Minibinder design against a Bacteroidales toprim domain-containing protein

The site on this toprim domain-containing protein from Bacteroidales presents two kinds of chemistry at once: exposed backbone that needs hydrogen-bond partners, and hydrophobic side chains interspersed with charged ones. The starting binder has 68 residues and meets the site with two short strands, two helices and their connecting loops. All structures and outcomes here are computed, and none comes from a measurement.

Target sequence: QLEYWRTFQLVSTNVAGGYEIRSKLFKGCIPPKDVSLIKPEDTASDVCSVFEGFMDFLSADTLGIGGNGDSLVLNSVANVGKAVKHLDGYGRIDCFLDRDEAGRRTLEALKGHYGGRVCDRSALYDGCKDLNEYLQLTAKKEMNNNLKIKGQ

Starting binder: GLFRYRGEPQEPKLSKSERERAEKAAEEIAKILEENESEDPKEAKRVKKMIEDVWKKYKVNGSNEILQ

Here is the predicted structure of the unmutated complex.
């Protein structure tokens, strides 16, 4: 768990059958390029959480954010157009995108398609670029507190 | 550590042969990543080359880039 978010390396499928490859130092894809749709239940969910990358998705899971709803991982902000058809059936779309210009443009594109169903959740990690950075800062604070307690 | 997520594709776009080759390539890449956990940028280039060799082995048209 302690090494989970710093040395994490990822190999995962996307909706088209391609594979997304991620590590801290590089990213790759075995085509086709597409989004990933994660449905933890077989039953319909009214909420979908949208993440830019799998590290953000896994960080949300670690933090207990997003509950049991469905999740869509863009894998790249260039895939936002491909995300649209997968989001049609959700009454609420919770976005956990990067707090940068690309993330803002992606959020606006989704709002253009879905209007008020799109909720920007990035205030949860204000001061950080993304959920993964937020998780790392939280874990660092817990580690420092543990070292301080032992040193007493 | 290595996270693996393998779900059935919801909108498959690969033939059976392409899917089998991609799956074998992905499994070898997962092994490479498990055996080469490093944050050193020079190691990232070496690992990238190993992954490119897997693409050649299984005749898949993969892409890869080093992050800064």
């Amino acid at each position: 768990q302690l090494e989970y978010w710093r040395t994490f390396q990822l190999v995962s499928t996307n909706v088209a059958g391609g594979y997304e490859i991620r590590s801290k130092l590089f990213k790759g894809c075995i085509p086709p390029k597409d989004v990933s749709l994660i449905k933890p239940e077989d039953t319909a969910s009214d909420v979908c959480s949208v993440f830019e990358g799998f590290m953000d998705f896994l960080s949300a899971d670690t933090l207990g954010i997003g509950g049991n709803g469905d999740s869509l991982v863009l894998n790249s902000v260039a895939n936002v157009g491909k995300a649209v058809k997968h989001l049609d059936g959700y009454g609420r779309i919770d976005c956990f995108l990067d707090r940068d210009e690309a993330g803002r443009r992606t959020l606006e594109a989704l709002k253009g398609h879905y209007g008020g169903r799109v909720c920007d959740r990035s205030a949860l990690y204000d001061g950080c670029k993304d959920l993964n950075e937020y998780l790392q800062l939280t874990a660092k604070k817990e580690m420092n507190n543990n070292l301080k307690i032992k040193g007493q | 550590g290595l996270f693996r997520y393998r779900g059935e594709p919801q909108e498959p776009k690969l033939s059976k042969s392409e899917r089998e080759r991609a799956e074998k390539a992905a499994e070898e890449i997962a092994k490479i990543l498990e055996e080469n956990e490093s944050e050193d940028p020079k190691e990232a280039k070496r690992v990238k080359k190993m992954i490119e060799d897997v693409w050649k082995k299984y005749k898949v048209n993969g892409s890869n880039e080093i992050l800064q």

The binder's first strand pairs with target Q9, V11 and T13, and its second with target K27 and C29. Its helices lie over target Y19, I21 and F26. Every edit is to the binder, and each mutant is built on the running best and compared with it.

E11→D outperforms the starting design in silico. This loop residue keeps its backbone hydrogen bond to target V15 and its salt bridge to target K85, while its packing moves from target H86 to V15. Binder Q10 also settles against target L37. The shorter acid may seat the loop more snugly, despite approaching the like charge of target D34. The edit is kept.

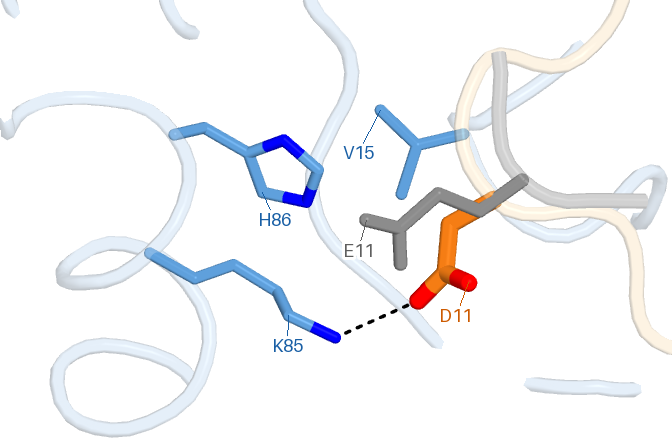
E11→D beside target V15, K85 and H86, with the old side chain gray, the new one orange and target residues blue. Throughout, dashed lines are the polar contacts of just the one model drawn; the discussion ignores those that don't recur across predictions.

With K48→E + S63→R, computed binding goes up. Binder position 48, on the second helix, goes from no stable contact to touching target F26. On the second strand, R63 keeps serine's backbone bond to target C29 and adds packing against target C29 and P31. Binder E65 gains a salt bridge to target K33, although some hydrophobic contacts with target F26 and I30 drop out. This mutant cannot separate the two edits, and both are carried forward.

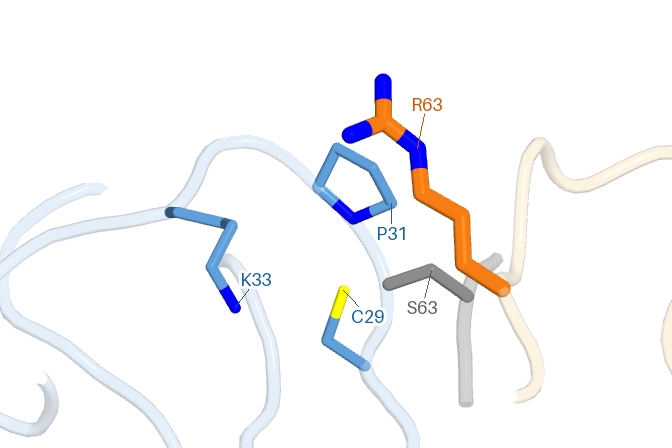
S63→R with target C29, P31 and K33.

R4→F is predicted to be beneficial. The arginine on the first strand only grazes target V11, whereas phenylalanine rests against both V11 and Y19 of the target. The ring probably adds hydrophobic burial to a strand already held by backbone bonds. F4 joins the running best.

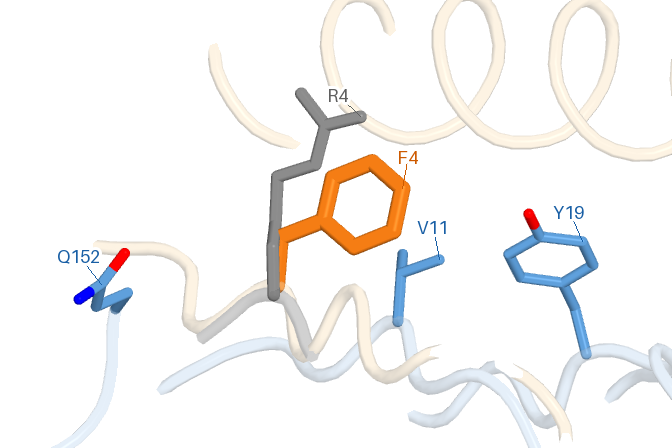
R4→F with target V11, Y19 and Q152.

F4→I underperforms in silico. Isoleucine loses target Y19 and scarcely reaches target V11. It is hydrophobic and well suited to strands, so the result suggests that reach or a flat aromatic face matters here. F4 stays.

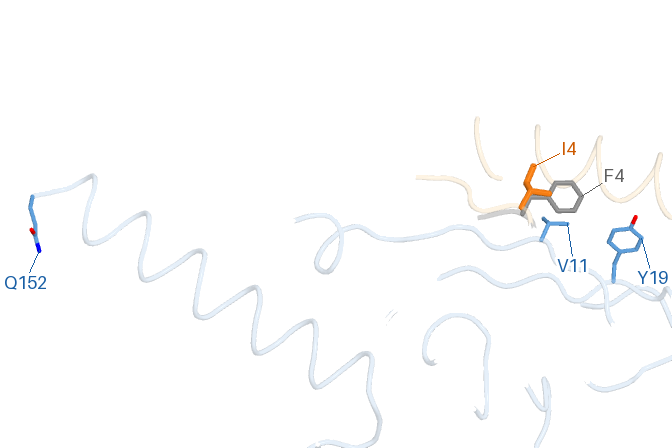
F4→I with target V11, Y19 and Q152.

Predicted affinity increases with W55→F. Tryptophan on the second helix touches target I21 and I30, and phenylalanine retains only I30. Meanwhile binder V60 regains target I30, and binder A44 shifts from target L25 to F26. The smaller ring may let its neighbours fit this hydrophobic surface better. The edit is adopted.

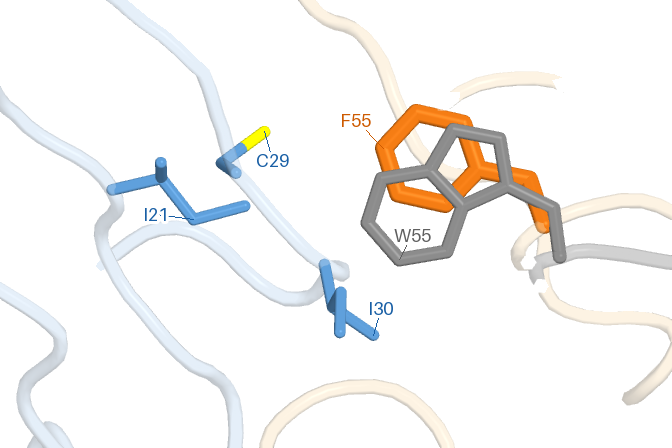
W55→F with target I21, C29 and I30.

E39→W makes predicted binding much weaker. The loop glutamate lies against target K24 and forms a salt bridge with it, and tryptophan trades both interactions for contact with target L25. Hydrogen bonds from binder Y5 to target T13 and from binder L33 to target Q9 also disappear, so the bulky ring may disturb the fit well beyond its own loop. E39 is retained.

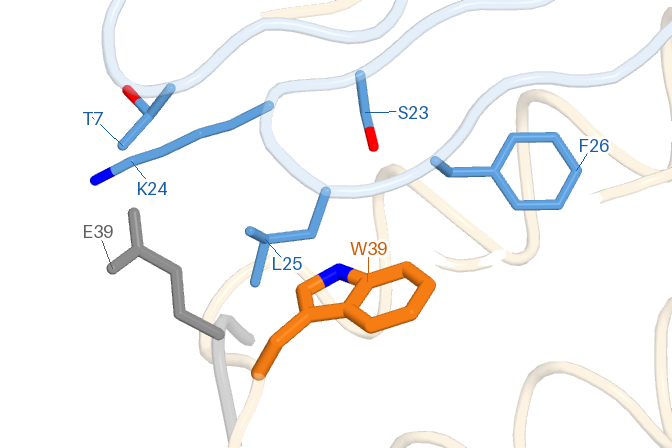
E39→W with target S23, K24, L25 and F26.

S38→N is predicted to be neutral. The loop serine only brushes target L25, and asparagine finds no lasting partner. Neighbouring binder E39 exchanges its salt bridge with target K24 for a hydrogen bond to that residue's backbone, which suggests that the loop has comparable alternative arrangements. The running best is unchanged.

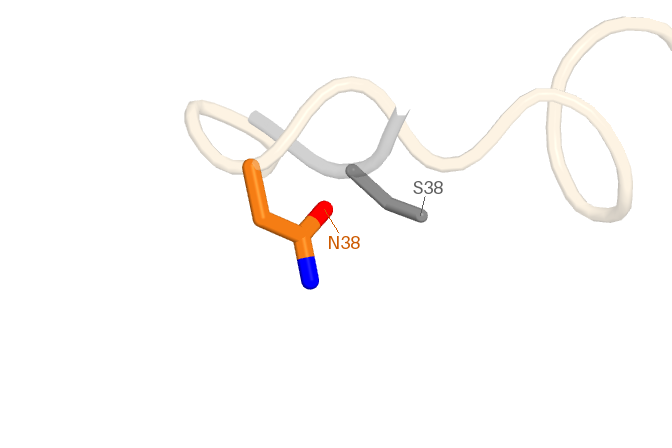
S38→N, with no target residue near enough to be drawn.

Computed binding stays about level with E65→S. Both residues make the same backbone hydrogen bond from the second strand to target K27. That bond needs no particular side chain, which plausibly explains the tolerance. The edit is not kept.

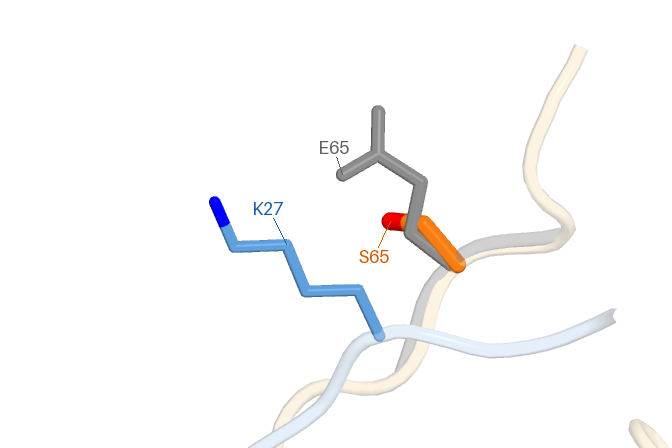
E65→S with target K27.

With F4→A, predicted affinity decreases. The methyl group hardly touches target V11 and misses target Y19, while binder Y5 loses its contact with target F54 and a hydrogen bond to target T13. Like arginine and isoleucine, alanine fails to span the patch that phenylalanine covers, the likely reason that all three fall short. F4 remains.

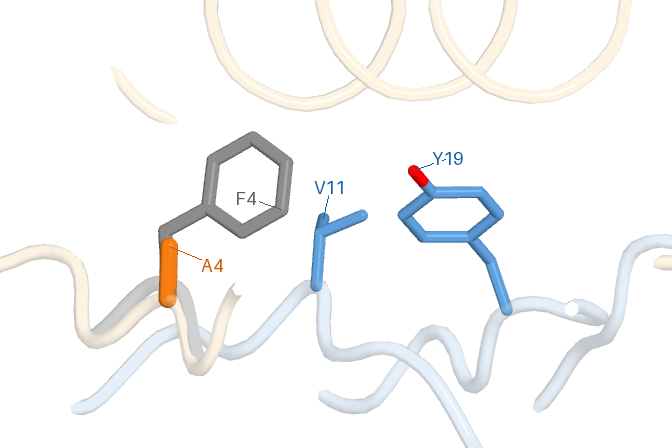
F4→A with target V11 and Y19.

The reversion R63→S leaves predicted binding about the same. In the running best, arginine's only steady contact is the backbone bond to target C29, which serine also makes. This hints that K48→E supplies the gain of the earlier pair, although that edit is never tested alone and the binder has since changed elsewhere. R63 stays in place.

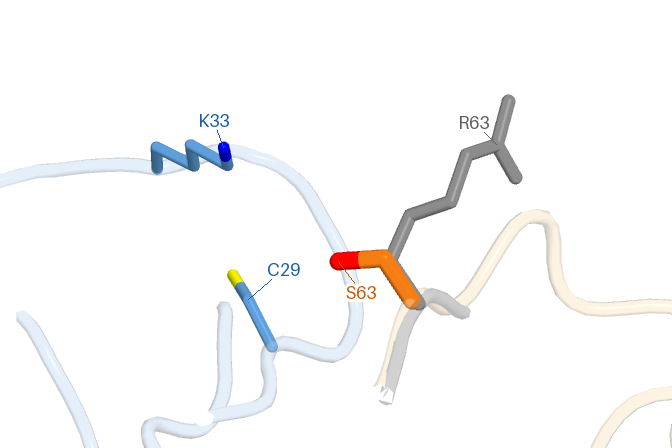
R63→S with target C29 and K33.

L33→W is predicted to be strongly deleterious. Leucine on the first helix sits against target Q9 and F26. Tryptophan keeps those contacts and extends to target I21, R22 and S23, but binder A44 and I51 both lose target F26. The large ring probably crowds the second helix away from that residue, at a cost its new contacts cannot repay. The edit is discarded.

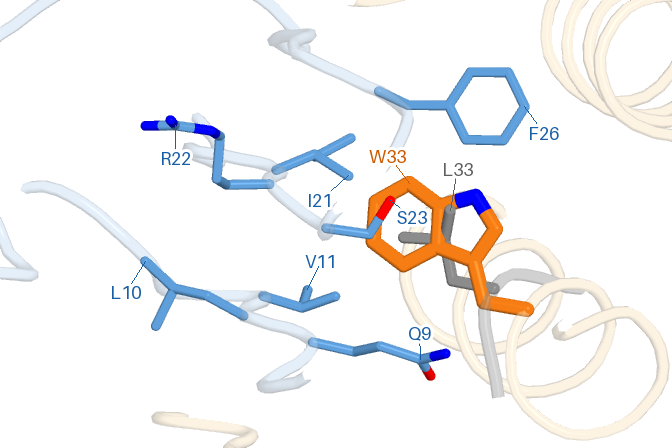
L33→W with target Q9, I21, R22, S23 and F26.

L2→I performs on a par with the running best in silico. Either side chain lies against target Q9 at the beginning of the first strand, and the change in branching alters no other contact. L2 is retained.

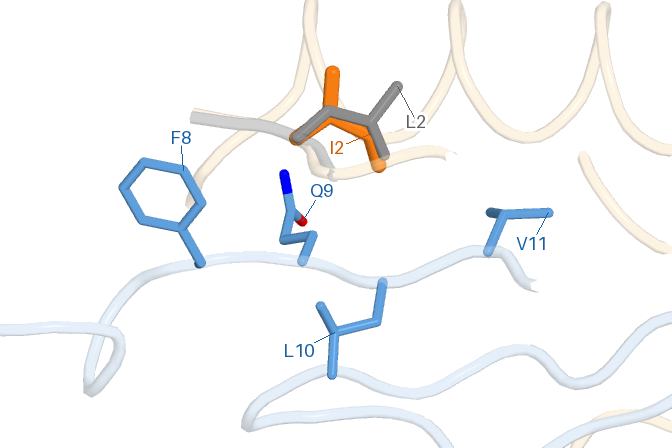
L2→I with target F8, Q9, L10 and V11.

R19→I + E39→K has little effect on predicted affinity. Binder position 19 loses its contact with target G17, and K39 replaces the salt bridge to target K24 with a nearby like charge. New contacts from binder G7 to target T13 and from binder E37 to target Q9 may compensate. Although the edits could mask each other, the salt bridge appears dispensable, making bulk the likelier problem with W39. Neither edit is carried forward.

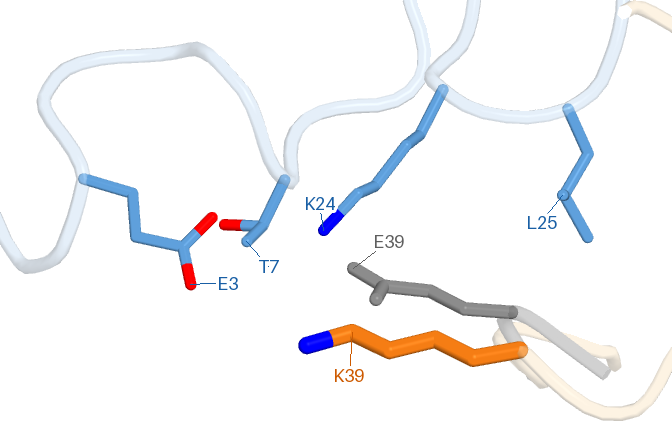
E39→K with target E3, T7, K24 and L25.

F3→Y is neutral in the predictions. Tyrosine occupies the same hydrophobic patch of target F8, L10, F54 and L58 and preserves the backbone pairing with target Q9 and V11. The site seems to accommodate the hydroxyl without rewarding it, and F3 stays.

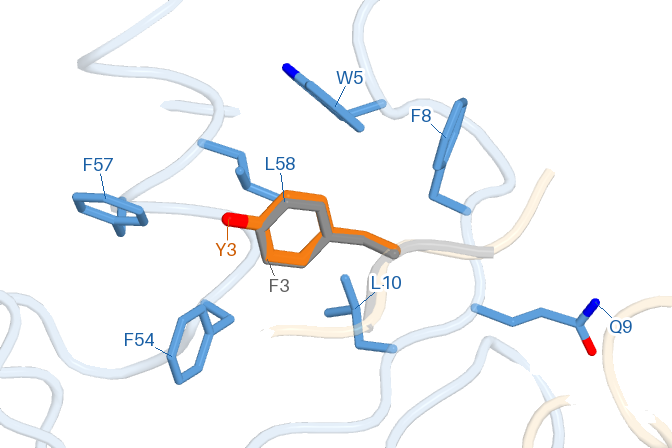
F3→Y with target F8, L10, F54 and L58.

Computed binding goes down sharply with D11→P + L14→F. Proline loses the backbone bond and packing with target V15, along with the salt bridge to target K85. Binder F14 keeps leucine's contact with target P32 but gives up target G17. Farther off, binder F3 loses its pairing with target Q9 and V11. Proline lacks an amide hydrogen and restricts the backbone, so it is a plausible cause, but the larger residue at position 14 may contribute too. Both edits are dropped.

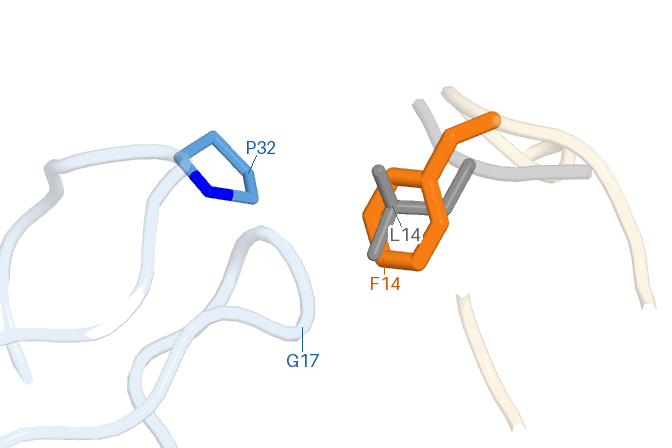
L14→F with target G17 and P32, with the old binder overlaid on the new pose.

Predicted binding is weaker with G62→S. The loop glycine skims target C29, I30 and P31, and serine only skims C29 and P31. Next door, binder R63 loses its backbone bond to target C29. Glycine may permit a turn that aligns the second strand and is harder for serine to adopt. G62 is kept.

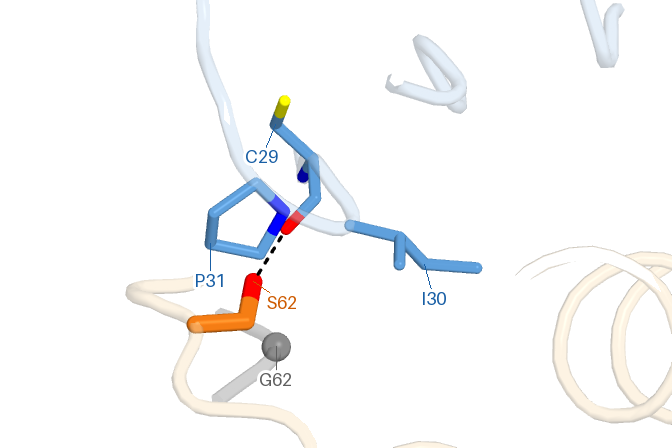
G62→S with target C29, I30 and P31.

The overall best design carries R4→F + E11→D + K48→E + W55→F + S63→R. It outperforms the start by a wide margin in silico, and its interface is predicted with confidence.

Final binder: GLFFYRGEPQDPKLSKSERERAEKAAEEIAKILEENESEDPKEAKRVEKMIEDVFKKYKVNGRNEILQ

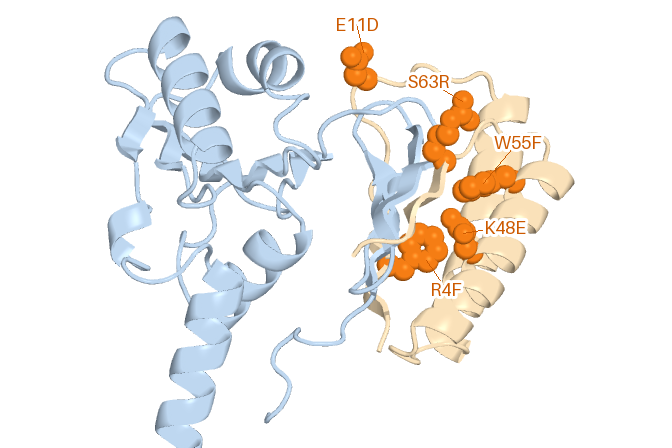
The final complex, with the target pale blue, the binder pale orange and side chains that differ from the start as orange spheres.

The predictions favor a binder that pairs with the target backbone along Q9 to V15 and L25 to C29, then covers the adjacent hydrophobic patches. On the binder's first strand, position 3 takes phenylalanine or tyrosine against target F8, L10, F54 and L58. Position 4 does best with phenylalanine spanning target V11 and Y19, ahead of arginine, isoleucine and alanine. At binder position 11, aspartate is preferred to glutamate beside target V15 and K85.

Over target I21, F26 and I30, the predictions favor moderate size: leucine at binder position 33 and phenylalanine at 55, each ahead of tryptophan. Binder E48 is worth retaining, though its support is indirect. Binder positions 2, 38, 63 and 65 tolerate the substitutions tried, with 63 and 65 apparently contributing mainly through their backbone. The changes to avoid in the binder are tryptophan at 33 or 39, serine in place of G62, and proline at 11 combined with phenylalanine at 14.